Client: The target is the CRASP family complement regulator-acquiring lipoprotein from Borreliella burgdorferi.

Target sequence: MSQKDNLDKPDLSDLETLKNSFEAILSAKEKVASGVMQLVRDYKNLKTDINKLKSYLNDLYNESEEQATKAENLEEFIVSKYKL

Starting minibinder: SSRRRRRRRRDFQEFLNKEDLDIDDLVEALFRVLKLSLKLPMIFEIYEAVKKAEASGASFKEIRKIILKMRKGLKGVLKRFKREFKNVLNN

Predicted structure:
Amino acid sequence: MSQKDNLDKPDLSDLETLKNSFEAILSAKEKVASGVMQLVRDYKNLKTDINKLKSYLNDLYNESEEQATKAENLEEFIVSKYKL
Amino acid sequence: SSRRRRRRRRDFQEFLNKEDLDIDDLVEALFRVLKLSLKLPMIFEIYEAVKKAEASGASFKEIRKIILKMRKGLKGVLKRFKREFKNVLNN
Repeated sequence: MSQKDNLDKPDLSDLETLKNSFEAILSAKEKVASGVMQLVRDYKNLKTDINKLKSYLNDLYNESEEQATKAENLEEFIVSKYKL
Repeated sequence: SSRRRRRRRRDFQEFLNKEDLDIDDLVEALFRVLKLSLKLPMIFEIYEAVKKAEASGASFKEIRKIILKMRKGLKGVLKRFKREFKNVLNN
């Protein structure tokens, strides 16, 4: 079932589930951003394994892209409903 | 759609695998991740504000103004994050 079909008649319990994951995503993202920022800073002073950083960023991108797709479907619903 | 999702993931992998990737490219990659990861929290903030306004009897026009104002504000937050990360790298 596509996410667009779910957003034609959004289920508020699905939105509540996504809201609960919002807090987990925010916390995980802060940890990840801090870790990546530390790795970037260490490059100035220490040698860094670029392949490890690429793998880390790619994993983060894929996770974030999955959630962004859900957000884009919800945004399309709001835009349509309020004629934005 | 899953096709758009797979295309975006492929484009990111190609960016990371380009020749002569430097630190500025890694900062850009981080910003692409952060921009995506903030979309869901940002739209949830808008959705919650809309739900609160609807429960309070706000008009259609009032709700549209809320959405537009919040979208503009959240776009500003993303720009500020990018600027701050660049400042950290230059200090």

Consultant: All structures and binding changes here are computed predictions, with nothing measured in the lab.

Client: The first step is L40V in the binder. What happens?

Consultant: Predicted binding is improved. Leu40, in the binder's second helix, lay against target Gln67 and Ala71. Valine keeps both and adds Ala68, so a shorter side chain may let the helices sit more snugly. This becomes the working design.

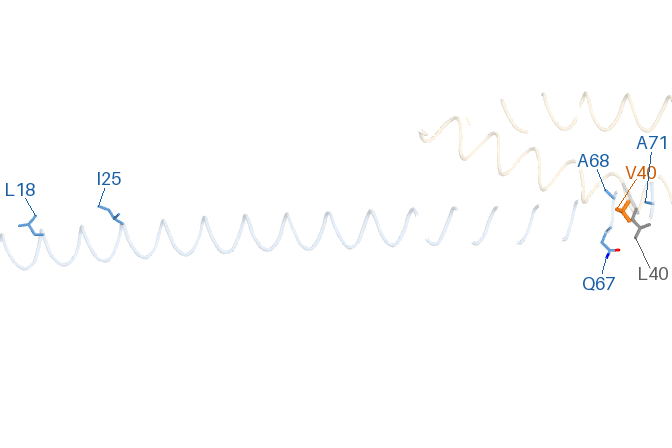
L40V near target Gln67, Ala68 and Ala71, with the old side chain gray, the new one orange and target residues blue. Here and below, any dashes link polar atoms that lie close in one sampled model; the text counts only contacts that most of the models share.

Client: What about Q13D/F44I/E54Y?

Consultant: Predicted binding is greatly reduced, and the variant cannot be placed reliably. Binder Gln13 only grazed target Asn58, and Phe44 rested on target Leu74. Binder Glu54 made a salt bridge to target Lys81 and a hydrogen bond to Tyr82. Tyrosine cannot supply that charge, though any of the swaps could be responsible.

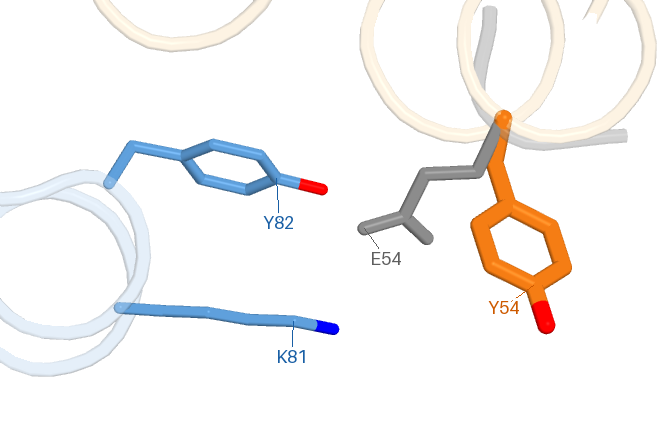
E54Y overlaid on the earlier pose, beside target Lys81 and Tyr82.

Client: And F44Y alone?

Consultant: That gives improved predicted binding, and it is carried forward. Tyrosine keeps the second helix's contact with target Leu74 and adds Ala71. It preserves the aromatic ring, while its hydroxyl may suit a partly exposed spot.

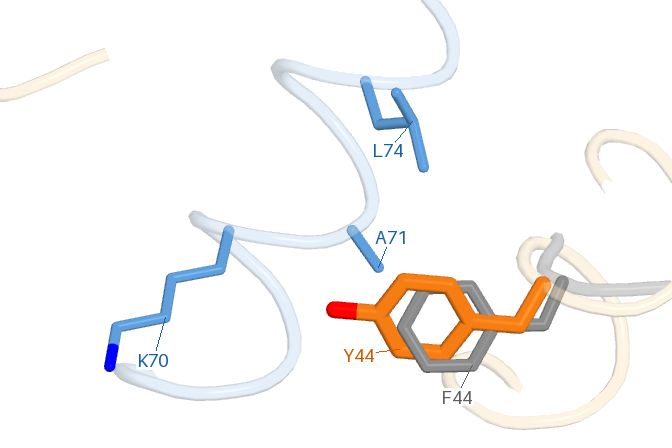
F44Y with target Lys70, Ala71 and Leu74.

Client: Next door, how does I43T fare?

Consultant: Predicted binding is sharply reduced. Binder Ile43 sat against target Ala71, Glu72 and Glu75; threonine meets Ala71, Leu74 and Glu75. It still reaches the target helix, but probably buries less nonpolar surface, and its hydroxyl gains no evident partner.

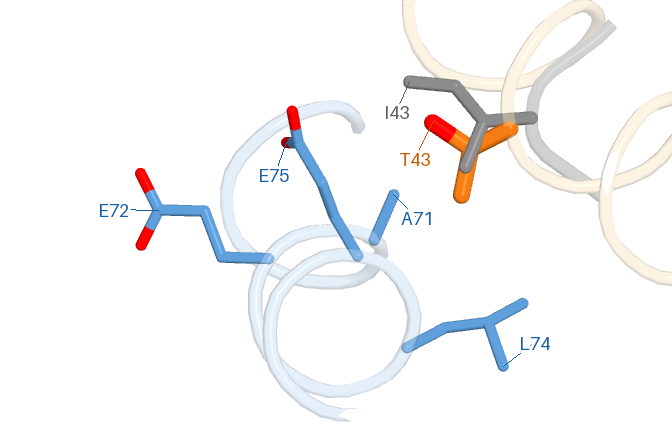
I43T among target Ala71, Glu72, Leu74 and Glu75.

Client: Take E54R/I63M/L68Y.

Consultant: The result is heavily reduced predicted binding, with no trustworthy arrangement of the complex. Arginine puts a positive charge where binder Glu54 paired with target Lys81. In the binder's third helix, Ile63 and Leu68 touched target Tyr82 and Leu84, respectively. Charge repulsion is plausible, but the swaps cannot be separated.

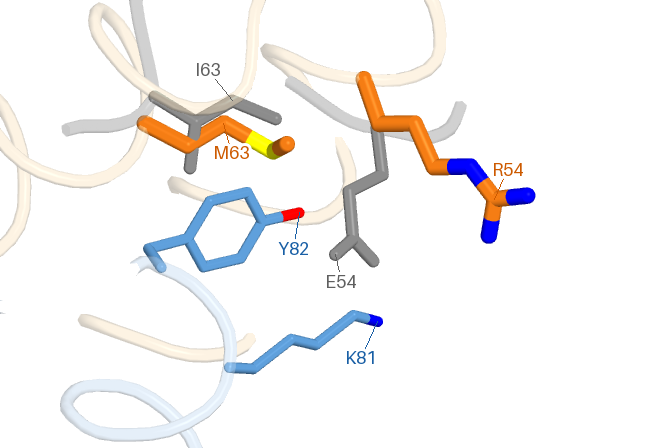
E54R/I63M superimposed on the earlier pose, near target Lys81 and Tyr82.

Client: What does I63T do?

Consultant: It leaves predicted binding reduced. Both side chains touch target Tyr82, but threonine presumably makes a poorer nonpolar cushion for the ring. Nearby, binder Arg64 loses its hydrogen bond to the backbone of target Lys83.

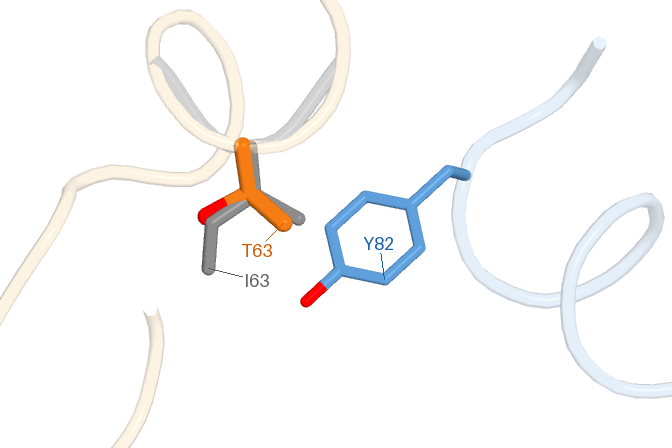
I63T beside target Tyr82, with the old binder fitted onto the new pose.

Client: How about R5M, in the first helix?

Consultant: Predicted binding is essentially unchanged. Binder Arg5 simply leans on target Glu65 in this design, and methionine's long chain does likewise, which may explain the tolerance. The working design keeps arginine.

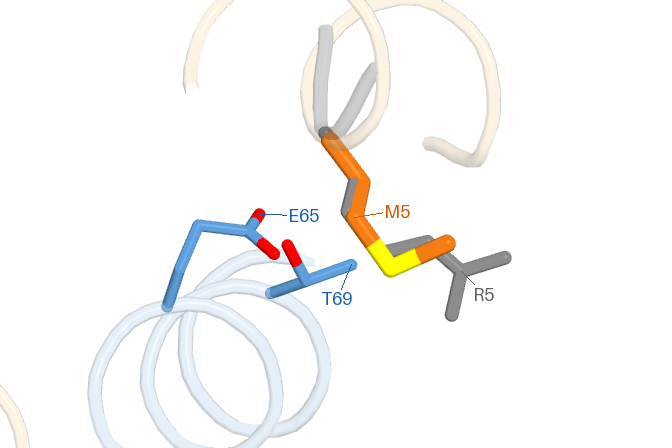
R5M near target Glu65 and Thr69.

Client: What comes of E54F?

Consultant: Predicted binding is drastically reduced, and the binder's placement becomes uncertain. Phenylalanine can form neither glutamate's salt bridge with target Lys81 nor its hydrogen bond with Tyr82. This swap stands alone, so it supports the idea that those polar links anchor the end of the second helix.

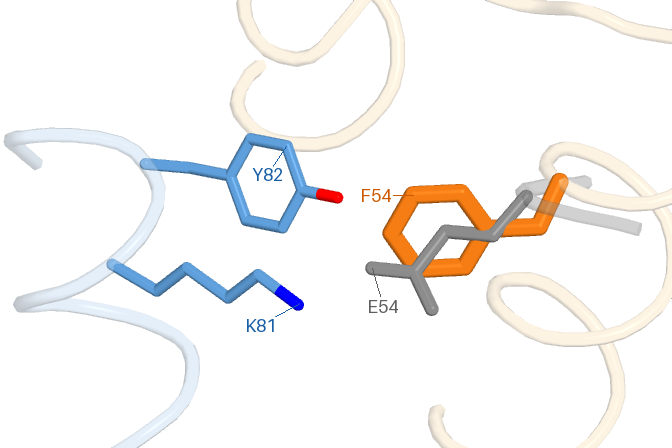
E54F mapped onto the earlier pose, with target Lys81 and Tyr82.

Client: And A29G?

Consultant: Here predicted binding is reduced. Alanine and glycine both merely brush target Leu57, so direct contact explains little. Glycine's flexibility may loosen the binder's second helix.

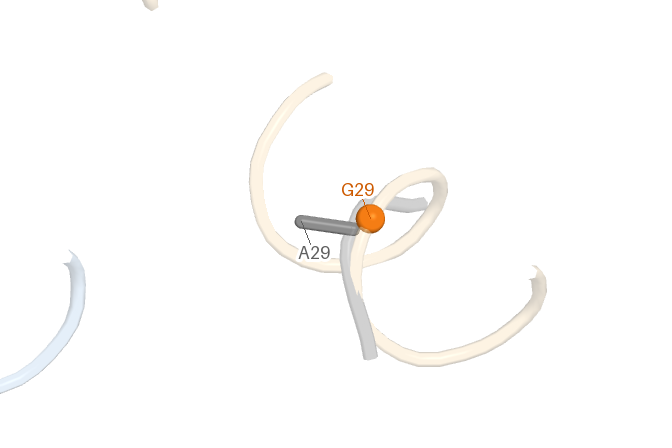
A29G, with the old binder aligned to the new pose and no target residue close enough to draw.

Client: What follows from F60W?

Consultant: Reduced predicted binding. At this third-helix position, tryptophan meets target Tyr82 and Lys83 just as phenylalanine did. The contacts give no clear reason, though the larger ring may fit less comfortably.

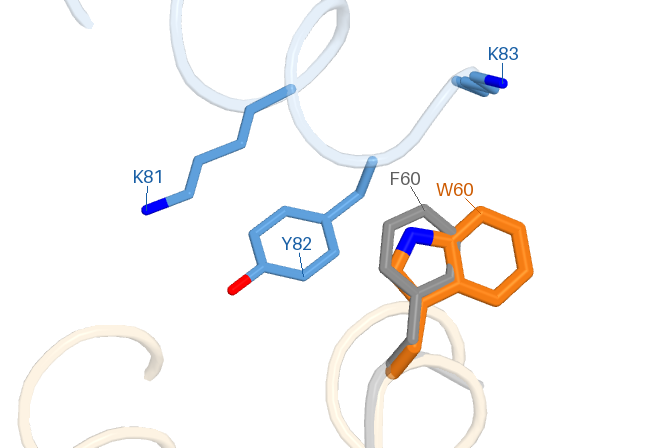
F60W by target Lys81, Tyr82 and Lys83, with the old binder set onto the new pose.

Client: Now A29N/V40A/K51I.

Consultant: Together they bring improved predicted binding and enter the working design. Binder Asn29 no longer brushes target Leu57, and position 51 has no lasting target contact before or after. Binder Ala40 keeps target Gln67 but gives up Ala68 and Ala71. Farther away, binder Arg5 gains a salt bridge to target Glu65. The helices may have resettled, but no single swap can take the credit.

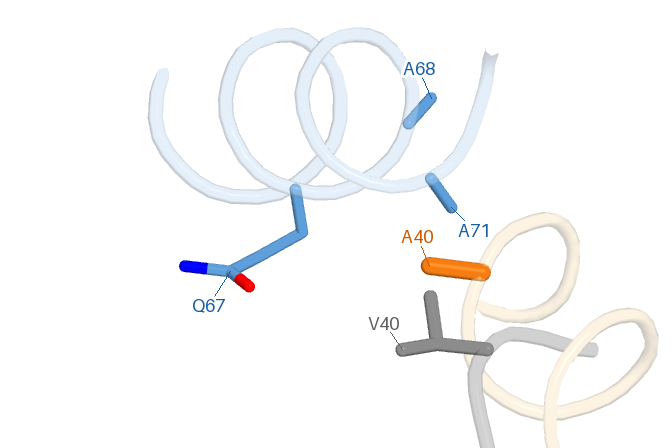
V40A facing target Gln67, Ala68 and Ala71.

Client: Where does L16Q/L21N/I43A lead?

Consultant: To reduced predicted binding. Binder Gln16, in the first helix, adds hydrogen bonds to target Asn58 and the Lys54 backbone. In the following loop, Asn21 trades leucine's contact with target Leu46 and Ile50 for a hydrogen bond to Lys54. Binder Ala43 retains target Glu75 but loses Ala71 and Leu74. The new hydrogen bonds apparently fail to repay the lost nonpolar packing.

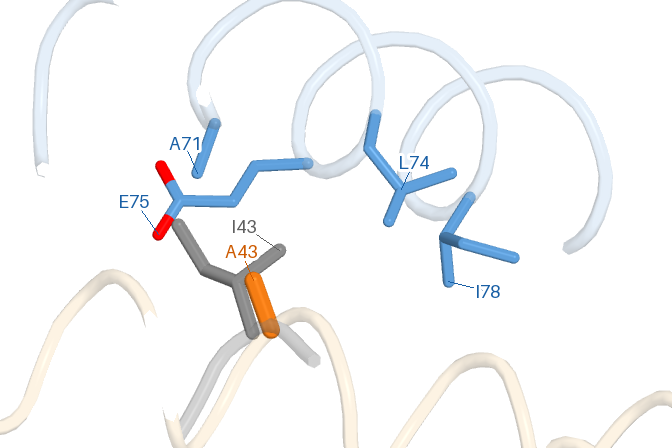
I43A with target Ala71, Leu74, Glu75 and Ile78.

Client: What about A40Q?

Consultant: Predicted binding is reduced. Glutamine keeps alanine's contact with target Gln67 and reaches Ala71, while binder Ser37 slips off target Leu60. With the earlier valine result, this suggests that long side chains at position 40 hold the helices apart.

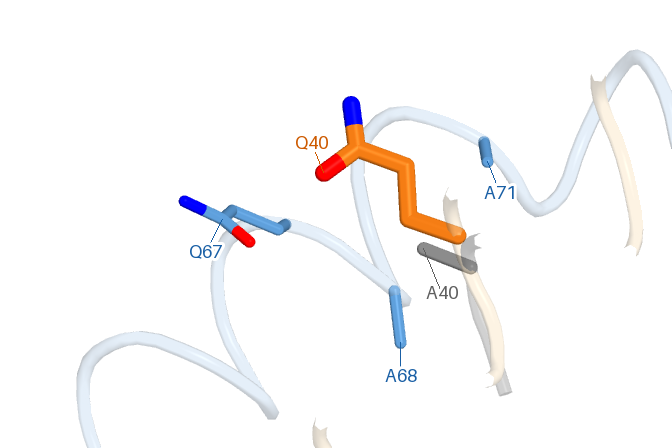
A40Q near target Gln67, Ala68 and Ala71.

Client: How does I23N turn out?

Consultant: Predicted binding is improved, and the swap joins the working design. Neither residue, at the start of the second helix, consistently touches the target here, so the effect is probably indirect. Binder Phe15, Leu26 and Leu30 gain contacts with target Leu57, Tyr43 and Val40, respectively, although some other contacts lapse.

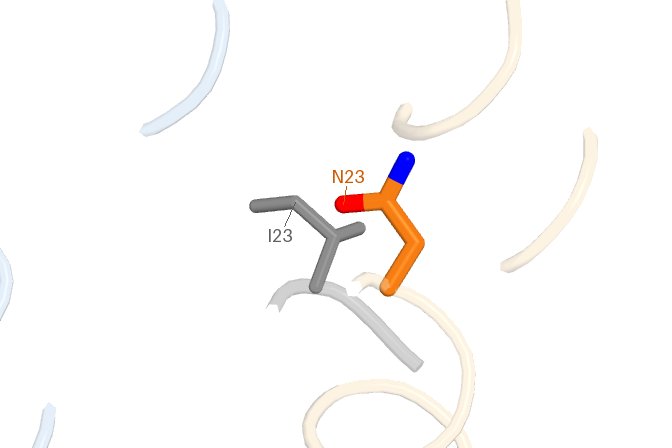
I23N, with the old binder placed on the new pose and no target residue near enough to show.

Client: And F15L/V33T/I43T?

Consultant: For that combination, predicted binding is reduced. Binder Phe15 lay against target Lys54 and Leu57, and leucine holds neither. Binder Thr33 keeps target Leu60 and Tyr61 but loses Leu57, while Thr43 keeps isoleucine's partners. Each swap sheds nonpolar surface, a likely cause, though only I43T has also been seen alone.

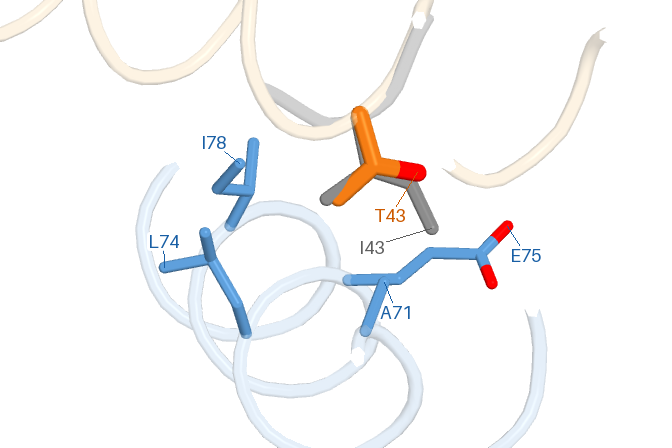
I43T amid target Ala71, Leu74, Glu75 and Ile78, with the old binder overlaid on the new pose.

Client: What is the effect of L21F?

Consultant: It results in reduced predicted binding. In the binder's loop, phenylalanine keeps leucine's contact with target Ile50 and adds Lys54. However, binder Phe15 loses target Leu57, and Arg8 loses its salt bridge to target Glu65. The ring may nudge the first helix out of place.

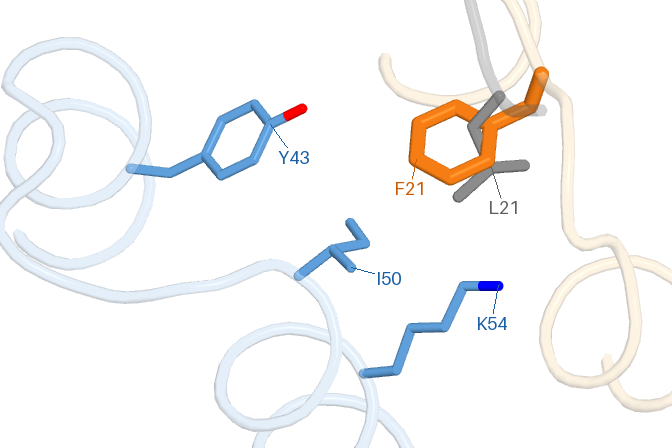
L21F near target Tyr43, Ile50 and Lys54, with the old binder superimposed on the new pose.

Client: How about V33I/E48K/F60Y?

Consultant: Predicted binding is strongly reduced. Binder Ile33 keeps valine's partners, target Leu57, Leu60 and Tyr61. Binder Lys48 loses glutamate's contact with target Phe22. Binder Tyr60 stays on target Tyr82 and hydrogen bonds to its backbone, but leaves Lys83. Crowding or charge reversal could contribute; the cause remains unresolved.

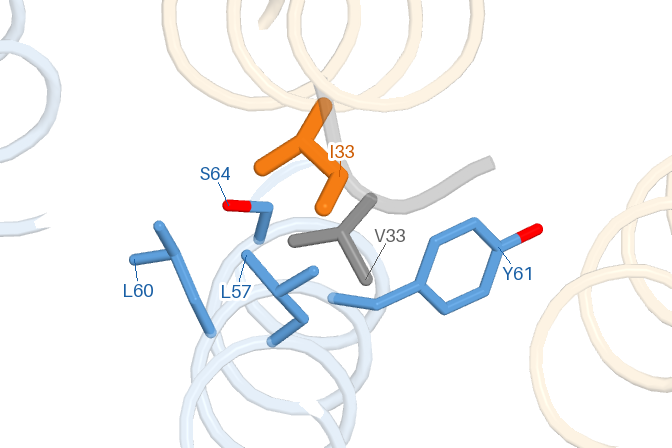
V33I with target Leu57, Leu60, Tyr61 and Ser64.

Client: Which design comes out best overall?

Consultant: The one that adds I23N/A29N/L40A/F44Y/K51I to the start. Its predicted binding is greatly improved, and its interface is modelled with confidence.

Final sequence: SSRRRRRRRRDFQEFLNKEDLDNDDLVENLFRVLKLSLKAPMIYEIYEAVIKAEASGASFKEIRKIILKMRKGLKGVLKRFKREFKNVLNN

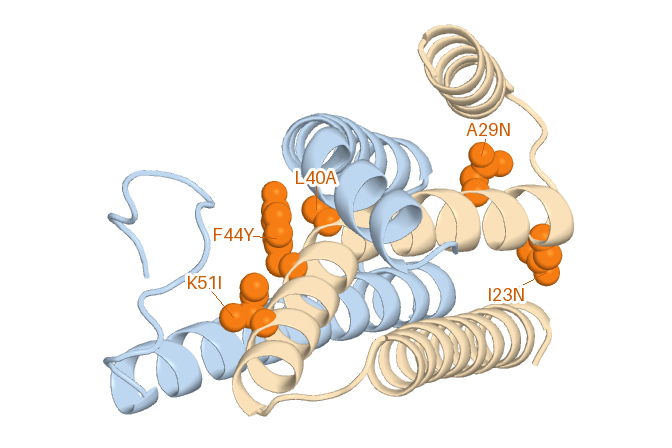
The whole final complex, with the target pale blue, the binder pale orange and side chains that differ from the start as orange spheres.

Client: So what does this target want from a binder?

Consultant: The predictions favor a long, largely nonpolar face with well-placed charges at its ends. Binder Phe12, Phe15, Leu30 and Val33 cover the patch around target Leu57, with Leu21 on target Ile50. Binder Phe81, Phe85 and Val88 gather around target Met37, and the first helix's arginines offer salt bridges to target Glu65 and Glu72.

Along the second helix, the predictions favor a small residue at binder position 40, isoleucine at 43 and tyrosine at 44, facing the target stretch from Gln67 to Glu75. Beyond that, they favor Glu54 paired with target Lys81 and Tyr82, and binder Phe60 and Ile63 against that same tyrosine.

They argue against removing the acid at binder position 54, putting threonine at 43 or 63, using glycine at 29, or adding bulk at 21, 40 or 60. Extra contacts alone do not ensure better predicted binding, and positions without direct contact, such as 23, can still matter.